The target is a DUF1987 domain-containing protein from Bacteroidota.

Target sequence: MEPLYIEGTDESPEIILDKSAGNFEFKGKSLPEDVKAFYNPVLEWLDGYIANPNPDTVVNFRMDYFNSASAKQIMDILTCFEKVYQKGNDVLIRWHFASDDEDMEDAGASYEGIVDLPIELIAY

Starting nanobody, numbered sequentially along the chain: QLQLVESGGGLVQAGGSMRLSCAASGSIADNLPGWHRQAPGKQRELVAAIFLTLTFLDDSVKGRFTISRDNTKNTVYLQMNSLKVEDTAVYYCARMDDMTDEFAYWGQGTQVTVSS

Predicted structure:
Amino acid sequence: MEPLYIEGTDESPEIILDKSAGNFEFKGKSLPEDVKAFYNPVLEWLDGYIANPNPDTVVNFRMDYFNSASAKQIMDILTCFEKVYQKGNDVLIRWHFASDDEDMEDAGASYEGIVDLPIELIAY
Amino acid sequence: QLQLVESGGGLVQAGGSMRLSCAASGSIADNLPGWHRQAPGKQRELVAAIFLTLTFLDDSVKGRFTISRDNTKNTVYLQMNSLKVEDTAVYYCARMDDMTDEFAYWGQGTQVTVSS
Repeated sequence: MEPLYIEGTDESPEIILDKSAGNFEFKGKSLPEDVKAFYNPVLEWLDGYIANPNPDTVVNFRMDYFNSASAKQIMDILTCFEKVYQKGNDVLIRWHFASDDEDMEDAGASYEGIVDLPIELIAY
Repeated sequence: QLQLVESGGGLVQAGGSMRLSCAASGSIADNLPGWHRQAPGKQRELVAAIFLTLTFLDDSVKGRFTISRDNTKNTVYLQMNSLKVEDTAVYYCARMDDMTDEFAYWGQGTQVTVSS
């Protein structure tokens, strides 16, 4: 399965989805003009990943900011990894937040309370 | 069809408080319900939105407005405190369309008028 790489901009995150390298990363700001068009390739890639996942998956979220529409898409992304976890594979979400960013910490805690996934909240 | 019905608007003095309600005929929990407002001669703007337990507030209303919801009643609330004359607008309840991820379902609007 070919890796997916999306270059980050001032308004959209850098995304790395690489099964063979075991590298799954979401970084930066998310306020794309067409949130559905931006995230659809990511969700399609993840649907393929669910079919034949790695035994261990570690995903890093290093978000600086995301708007309300992106929050919905991030939930859909986490649901894909939840399906991988529910199939008996190990999955760990690492949610990074700046130590002075209570909103980002609260966002990570909110997702942890909703999805059946191990989520580690990591201050930096 | 999903129907959104706003209530709670009216006239209030500056510095006062008001609570708007939006009753939906179906579930709004996962569809990012929110409040928009349109002042005379202005474009409609997002004021607040809620997704799961996450809340998003326009900077102009942070610290003064709170969005919440009651999923058992399919109702979204906007608590408005420390109201200013510039908060005068028609307030619309809205919900995002799952297929486009754009706000596509709108209530009729409720007038909020803040007098000095």

All structures and binding effects here are model predictions, and experiments might show something different.

## Mutant 1: D30E/L54K

The binder's D30, in CDR1, only grazes target K72, while its L54, in CDR2, rests against the target's helical residues A107, S110 and Y111. Against the starting design, D30E/L54K loses heavily on predicted affinity. No reliable binding mode emerges. Putting a charge on a largely nonpolar patch seems the likelier cause, but the two substitutions are not separated.

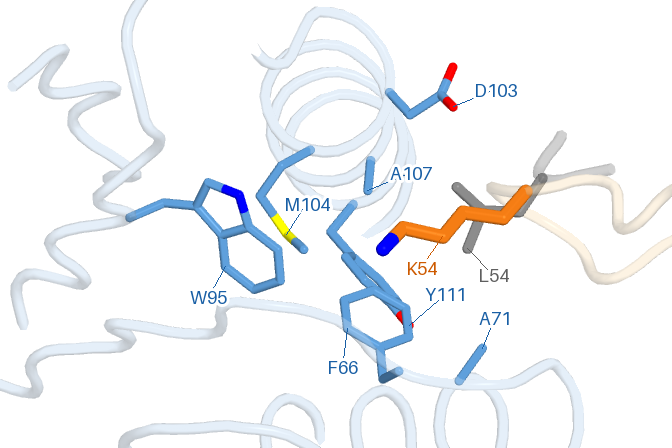
L54K laid onto the earlier design's pose, with the old side chain gray, the new one orange and target residues, including F66, A107 and Y111, blue. Only one of the repeated predictions is pictured each time, with dashes for its possible hydrogen bonds; the text counts only contacts that most of the models share.

## Mutant 2: F56E

F56E puts a carboxylate in place of a CDR2 ring that lies across target N67, S68 and A71. The computed result is a large loss in affinity. The binder's placement becomes uncertain, plausibly because glutamate offers no broad nonpolar face and is costly to strip of water.

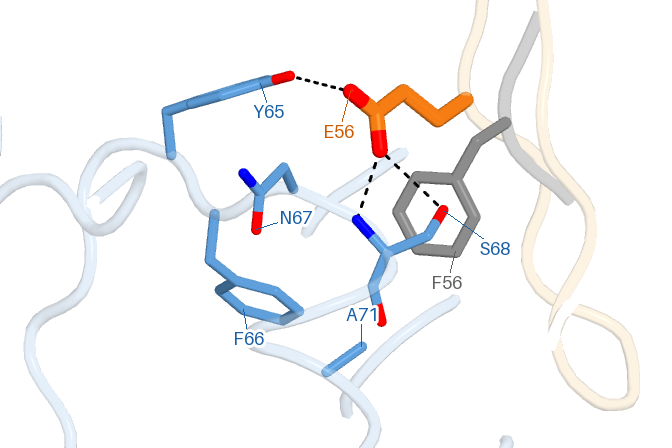
F56E beside target Y65, F66, N67, S68 and A71.

## Mutant 3: D98S

In CDR3, D98 makes a salt bridge with target K72 and a backbone hydrogen bond to target K36. In the D98S mutant, the modelled interaction is about as strong as before, and the starting design remains the current lead. Serine merely brushes K36, so the aspartate's bonds seem to add little here, perhaps because binder D101 also pairs with K72.

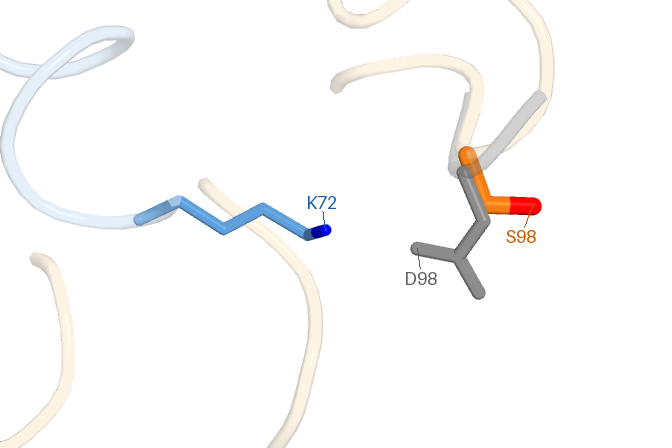
D98S with target K72.

## Mutant 4: F56V

F56V trades the binder's ring over target N67, S68 and A71 for a small, branched hydrophobe. With valine in place, the binder is predicted to fall far short of the current lead. It has no well-defined pose, which suggests that being nonpolar is not enough at this position without the size or shape of the ring.

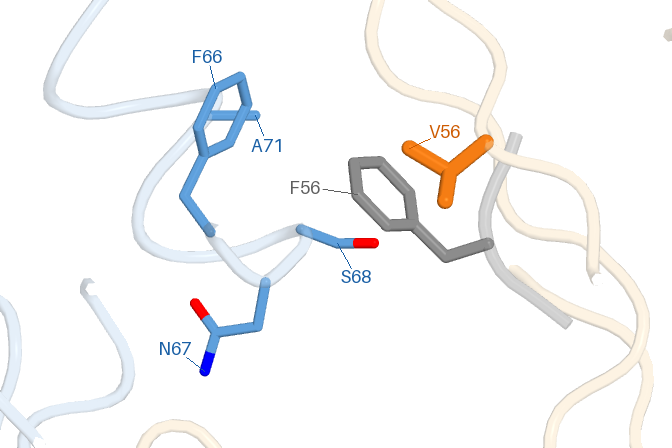
F56V near target F66, N67, S68 and A71.

## Mutant 5: L54T

L54T shortens the binder side chain that meets target A107, S110 and Y111, and gives it a hydroxyl. Predicted binding is sharply down. The complex is too uncertain to read contacts from, but threonine probably covers less of the helix and brings a polar group to a spot better suited to hydrocarbon.

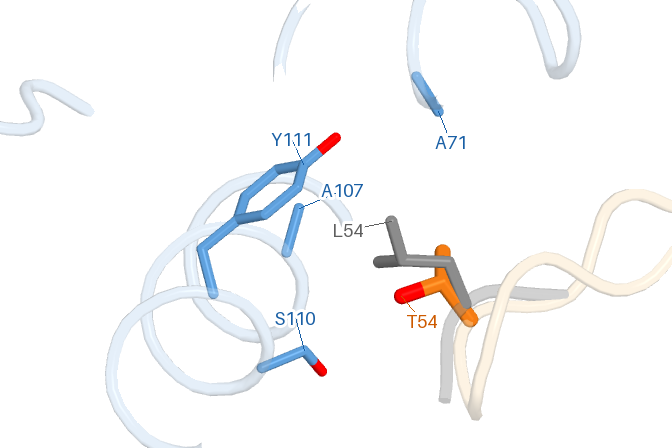
L54T overlaid on the earlier design's pose, with target A71, A107, S110 and Y111.

## Mutant 6: T53I

The binder's T53, in CDR2, hydrogen-bonds to target S110, and T53I keeps its branching while removing the hydroxyl. Against the current lead, this mutant loses on computed affinity. It cannot be placed with confidence. The missing hydrogen bond is a reasonable explanation, though the added bulk could also matter.

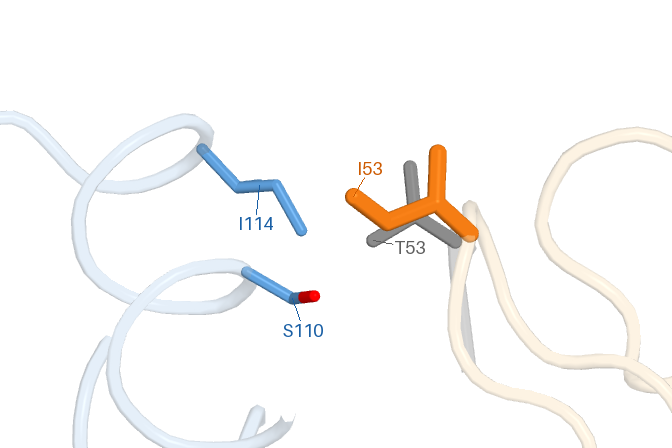
T53I next to target S110 and I114.

## Mutant 7: F56L/D101Y

This pair changes the binder's F56, over target N67, S68 and A71, and its CDR3 residue D101. That aspartate leans on target V35 and K36, forms a salt bridge with K72 and hydrogen-bonds to Q73. For F56L/D101Y, the prediction is a large drop in affinity. No dependable pose results, and this mutant alone cannot tell us whether the lost ring or the change in CDR3 is responsible.

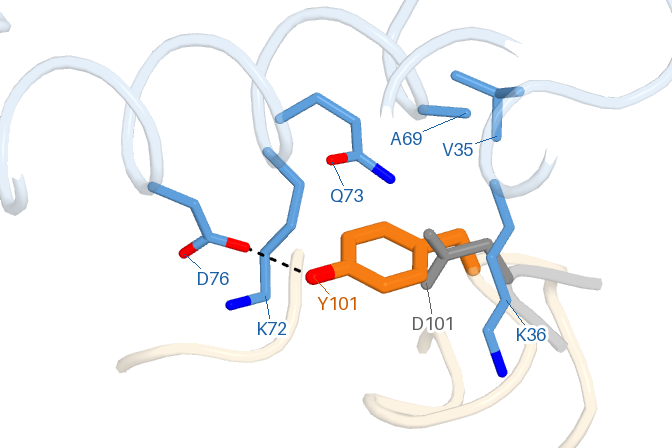
D101Y among target V35, K36, K72 and Q73.

## Mutant 8: D101G

D101G removes the binder side chain that reaches target V35, K36, K72 and Q73. In this mutant, the modelled interaction is weakened. The binding geometry is unresolved, but glycine gives up packing and polar bonds together and may also loosen CDR3.

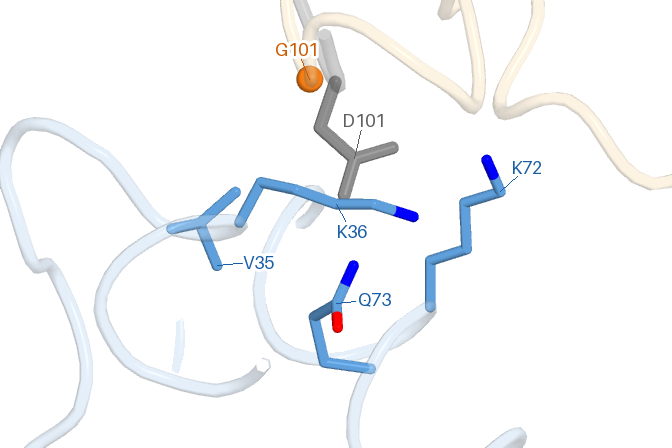
D101G set onto the earlier design's pose, with target V35, K36, K72 and Q73.

## Mutant 9: D101W

D101W replaces the same aspartate, the partner of target K72 and Q73, with a large neutral ring system. With tryptophan there, the binder is expected to roughly match the current lead, which stays unchanged. W101 lies against target V35, K36 and Q73 without the salt bridge or hydrogen bond. Nonpolar packing can apparently stand in for the charge.

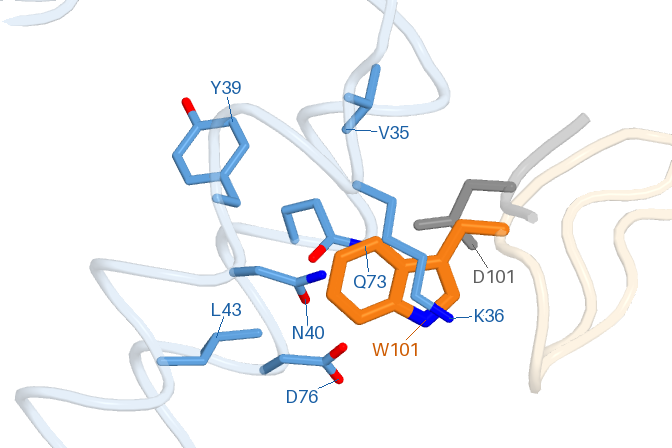
D101W surrounded by target V35, K36, Y39, Q73 and D76.

## Mutant 10: F51E

The binder's F51, in CDR2, sits on target A71, K72 and M75, and F51E makes it acidic. Computed binding is down by a wide margin. No convincing pose is found. Although K72 could offer a countercharge, this patch probably needs a hydrophobic partner for its alanine, its methionine and the lysine's hydrocarbon stem.

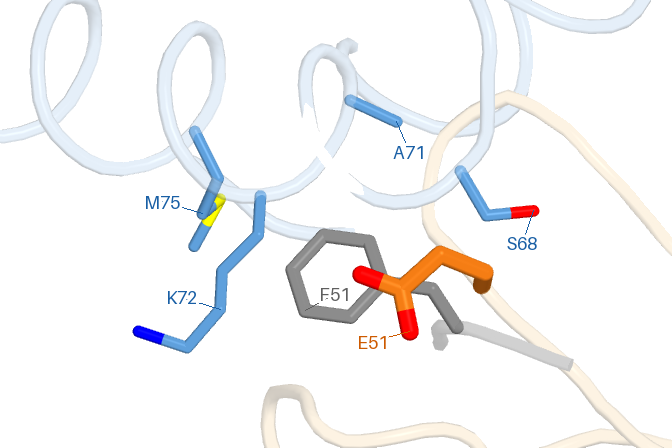
F51E facing target S68, A71, K72 and M75.

## Mutant 11: F56L

F56L, now on its own, puts leucine where the binder's ring covers target N67, S68 and A71. Against the current lead, it loses badly on predicted affinity. The pose is again uncertain, and leucine seems a poor substitute for a flat ring. This substitution could account for the F56L/D101Y result, leaving the effect of that tyrosine unknown.

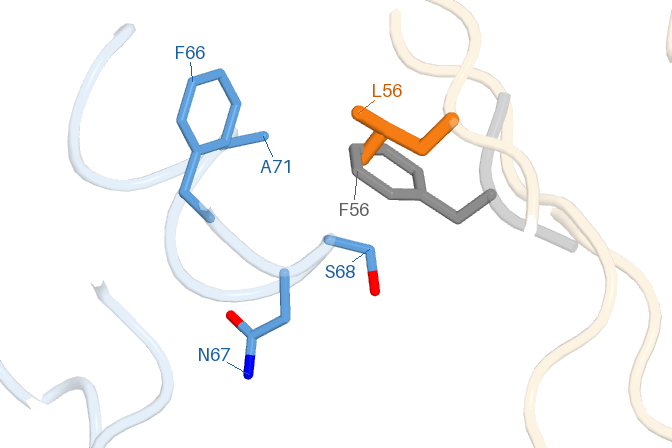
F56L alongside target F66, N67, S68 and A71.

## Mutant 12: L54W/M99Y

Two binder residues become aromatic: L54, which contacts target A107, S110 and Y111, and M99 in CDR3, which only skims target K36. L54W/M99Y comes out with a large loss in computed affinity. There is no trustworthy complex to inspect. Tryptophan may be too big for the space leucine occupies, although a contribution from M99Y cannot be excluded.

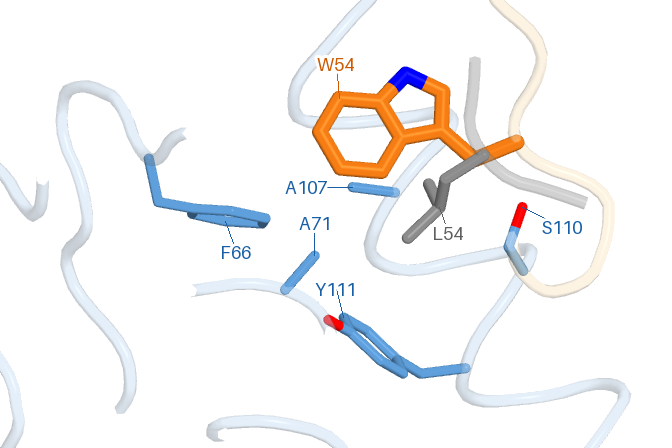
L54W with target F66, A71, A107, S110 and Y111.

## Mutant 13: F56I

F56I offers target N67, S68 and A71 an isoleucine in place of the binder's phenylalanine. In this mutant, the predicted interaction is greatly weakened. The binder finds no clear seat. Since valine, leucine and isoleucine fare alike, this shallow stretch, where a target loop enters a helix, seems to need the reach and flat face of phenylalanine.

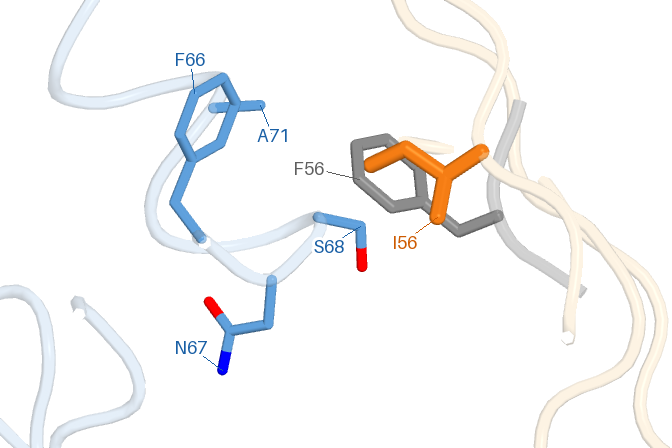
F56I against target F66, N67, S68 and A71.

## Mutant 14: L32I

The binder's L32, in CDR1, touches target S68, and L32I simply moves its branch point closer to the backbone. With isoleucine in place, the binder is predicted to far outbind the current lead, and the substitution is carried forward.

I32 keeps the contact with target S68 and also reaches K72, while binder L54 picks up target F66. The two isomers have the same size and similar hydrophobicity, so shape is the likely explanation. Branching at the beta carbon may fit the helix better and let CDR2 settle more closely too.

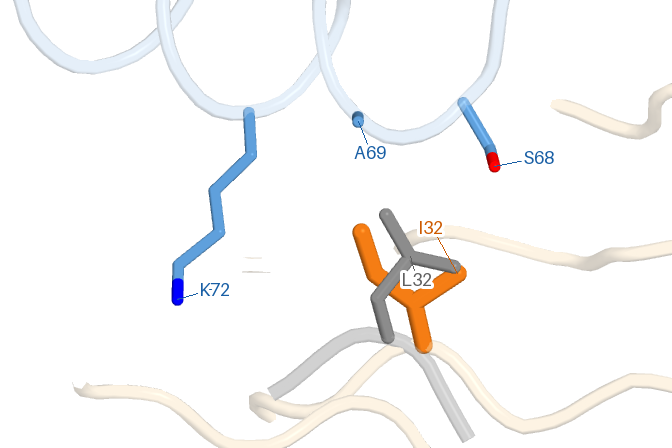
L32I beside target S68, A69 and K72.

## Mutant 15: D101L

On the L32I background, D101L replaces the aspartate that contacts target V35 and K36 and bonds with K72 and Q73. Predicted binding is up, making this mutant the current lead.

L101 nestles against target K36, K72 and Q73. The aspartate's polar bonds are gone, and binder D98 also loses its hydrogen bond to K36 and its salt bridge with K72. Lysine and glutamine have nonpolar stems, and covering them may be worth more than polar bonds that compete with water. That would also fit tryptophan being tolerated here while glycine is not.

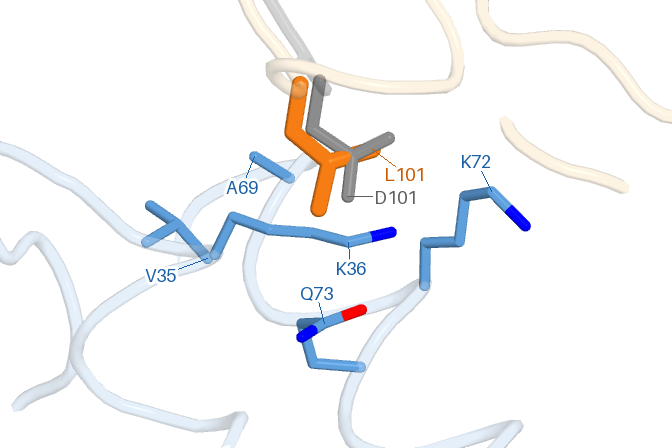
D101L amid target V35, K36, A69, K72 and Q73.

## Mutant 16: F56Y/L101Y

In the current lead, F56 covers target F66, N67, S68 and A71, and L101 meets target K36, K72 and Q73. With both changed to tyrosine, the F56Y/L101Y mutant loses heavily on modelled affinity. Its pose is unreliable. The sensitivity of binder position 56 makes the added hydroxyl there a suspect, but replacing L101 may cost something as well.

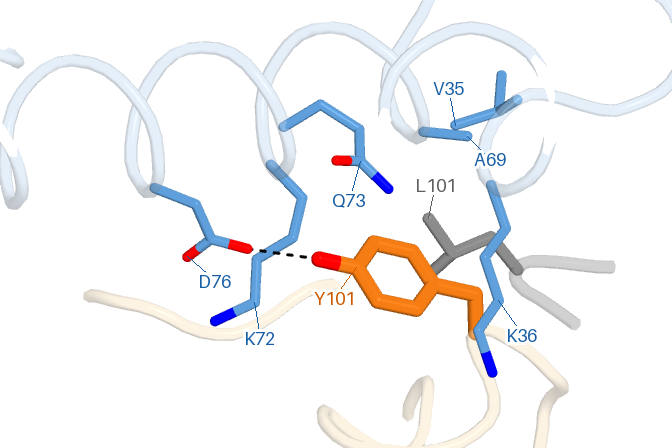
L101Y near target V35, K36, K72 and Q73.

## Mutant 17: P33V/M96D

The binder's P33, in CDR1, has no consistent contact with the target, while its M96, in CDR3, rests on target A69. For P33V/M96D, the prediction is a gain in affinity over the current lead, and both substitutions are kept.

D96 forms a salt bridge with target K72, and V33 still makes no lasting contact. Elsewhere, binder D30 gains a backbone hydrogen bond to K72, binder I32 reaches target A69, and binder L101 reaches target V35. The new aspartate may supply the countercharge that K72 lost with D101L, while replacing proline may let CDR1 adjust. Neither substitution is tested alone, so the credit cannot be divided.

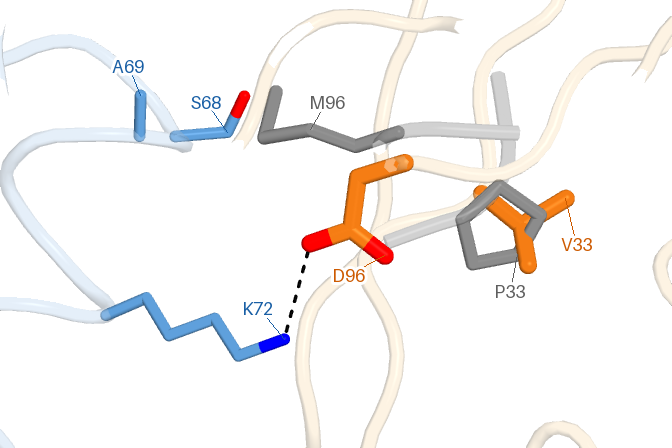
M96D and P33V with target S68, A69 and K72.

## What this target wants

The best design overall is L32I/P33V/M96D/D101L, which is predicted to bind far better than the starting nanobody and has a confidently modelled interface.

Final sequence: QLQLVESGGGLVQAGGSMRLSCAASGSIADNIVGWHRQAPGKQRELVAAIFLTLTFLDDSVKGRFTISRDNTKNTVYLQMNSLKVEDTAVYYCARDDDMTLEFAYWGQGTQVTVSS

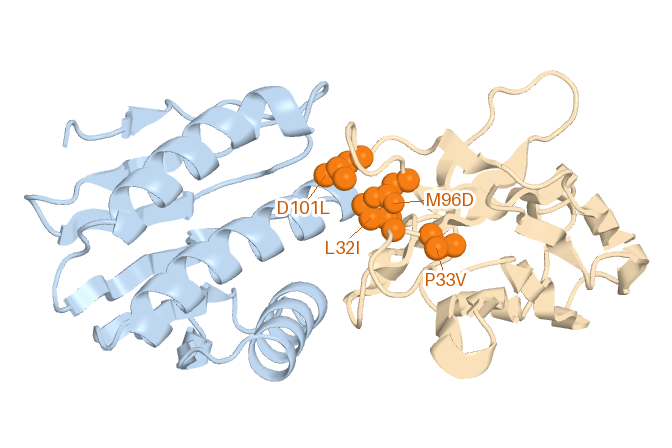
The whole final complex, with the target pale blue, the binder pale orange and the side chains that differ from the start as orange spheres.

The predictions favor a closely fitted hydrophobic CDR2. Binder F51 covers target A71, K72 and M75, with binder L52 alongside on target M75 and I114. Binder L54 lies on target A107, S110 and Y111, and binder F56 spans target F66 to S68 and A71. Phenylalanine at 51 and 56 and leucine at 54 are worth keeping, since every mutant that changes one is computed to be far weaker. Threonine is preferred to isoleucine at 53, although its hydrogen bond is not among the final contacts.

Around target K72, the predictions favor nonpolar packing combined with nearby acids. In the final model, binder I32 and L101 join F51 against this lysine, binder D96 and, once again, D98 form salt bridges with it, and binder D30 adds a backbone hydrogen bond. Isoleucine at 32 is the clearest single gain. Position 101 does best with leucine, while D98 can become serine with little change in the starting design. The binder's framework residue K62 also pairs with target D103, though no mutant tests its value.

The substitutions to avoid, on these predictions, are an acid at binder position 51 or 56, an aliphatic replacement for F56, a short polar residue at 54 and glycine at 101. Lysine or tryptophan at 54 and tyrosine at 56 also look unfavorable, though each appears only alongside another substitution.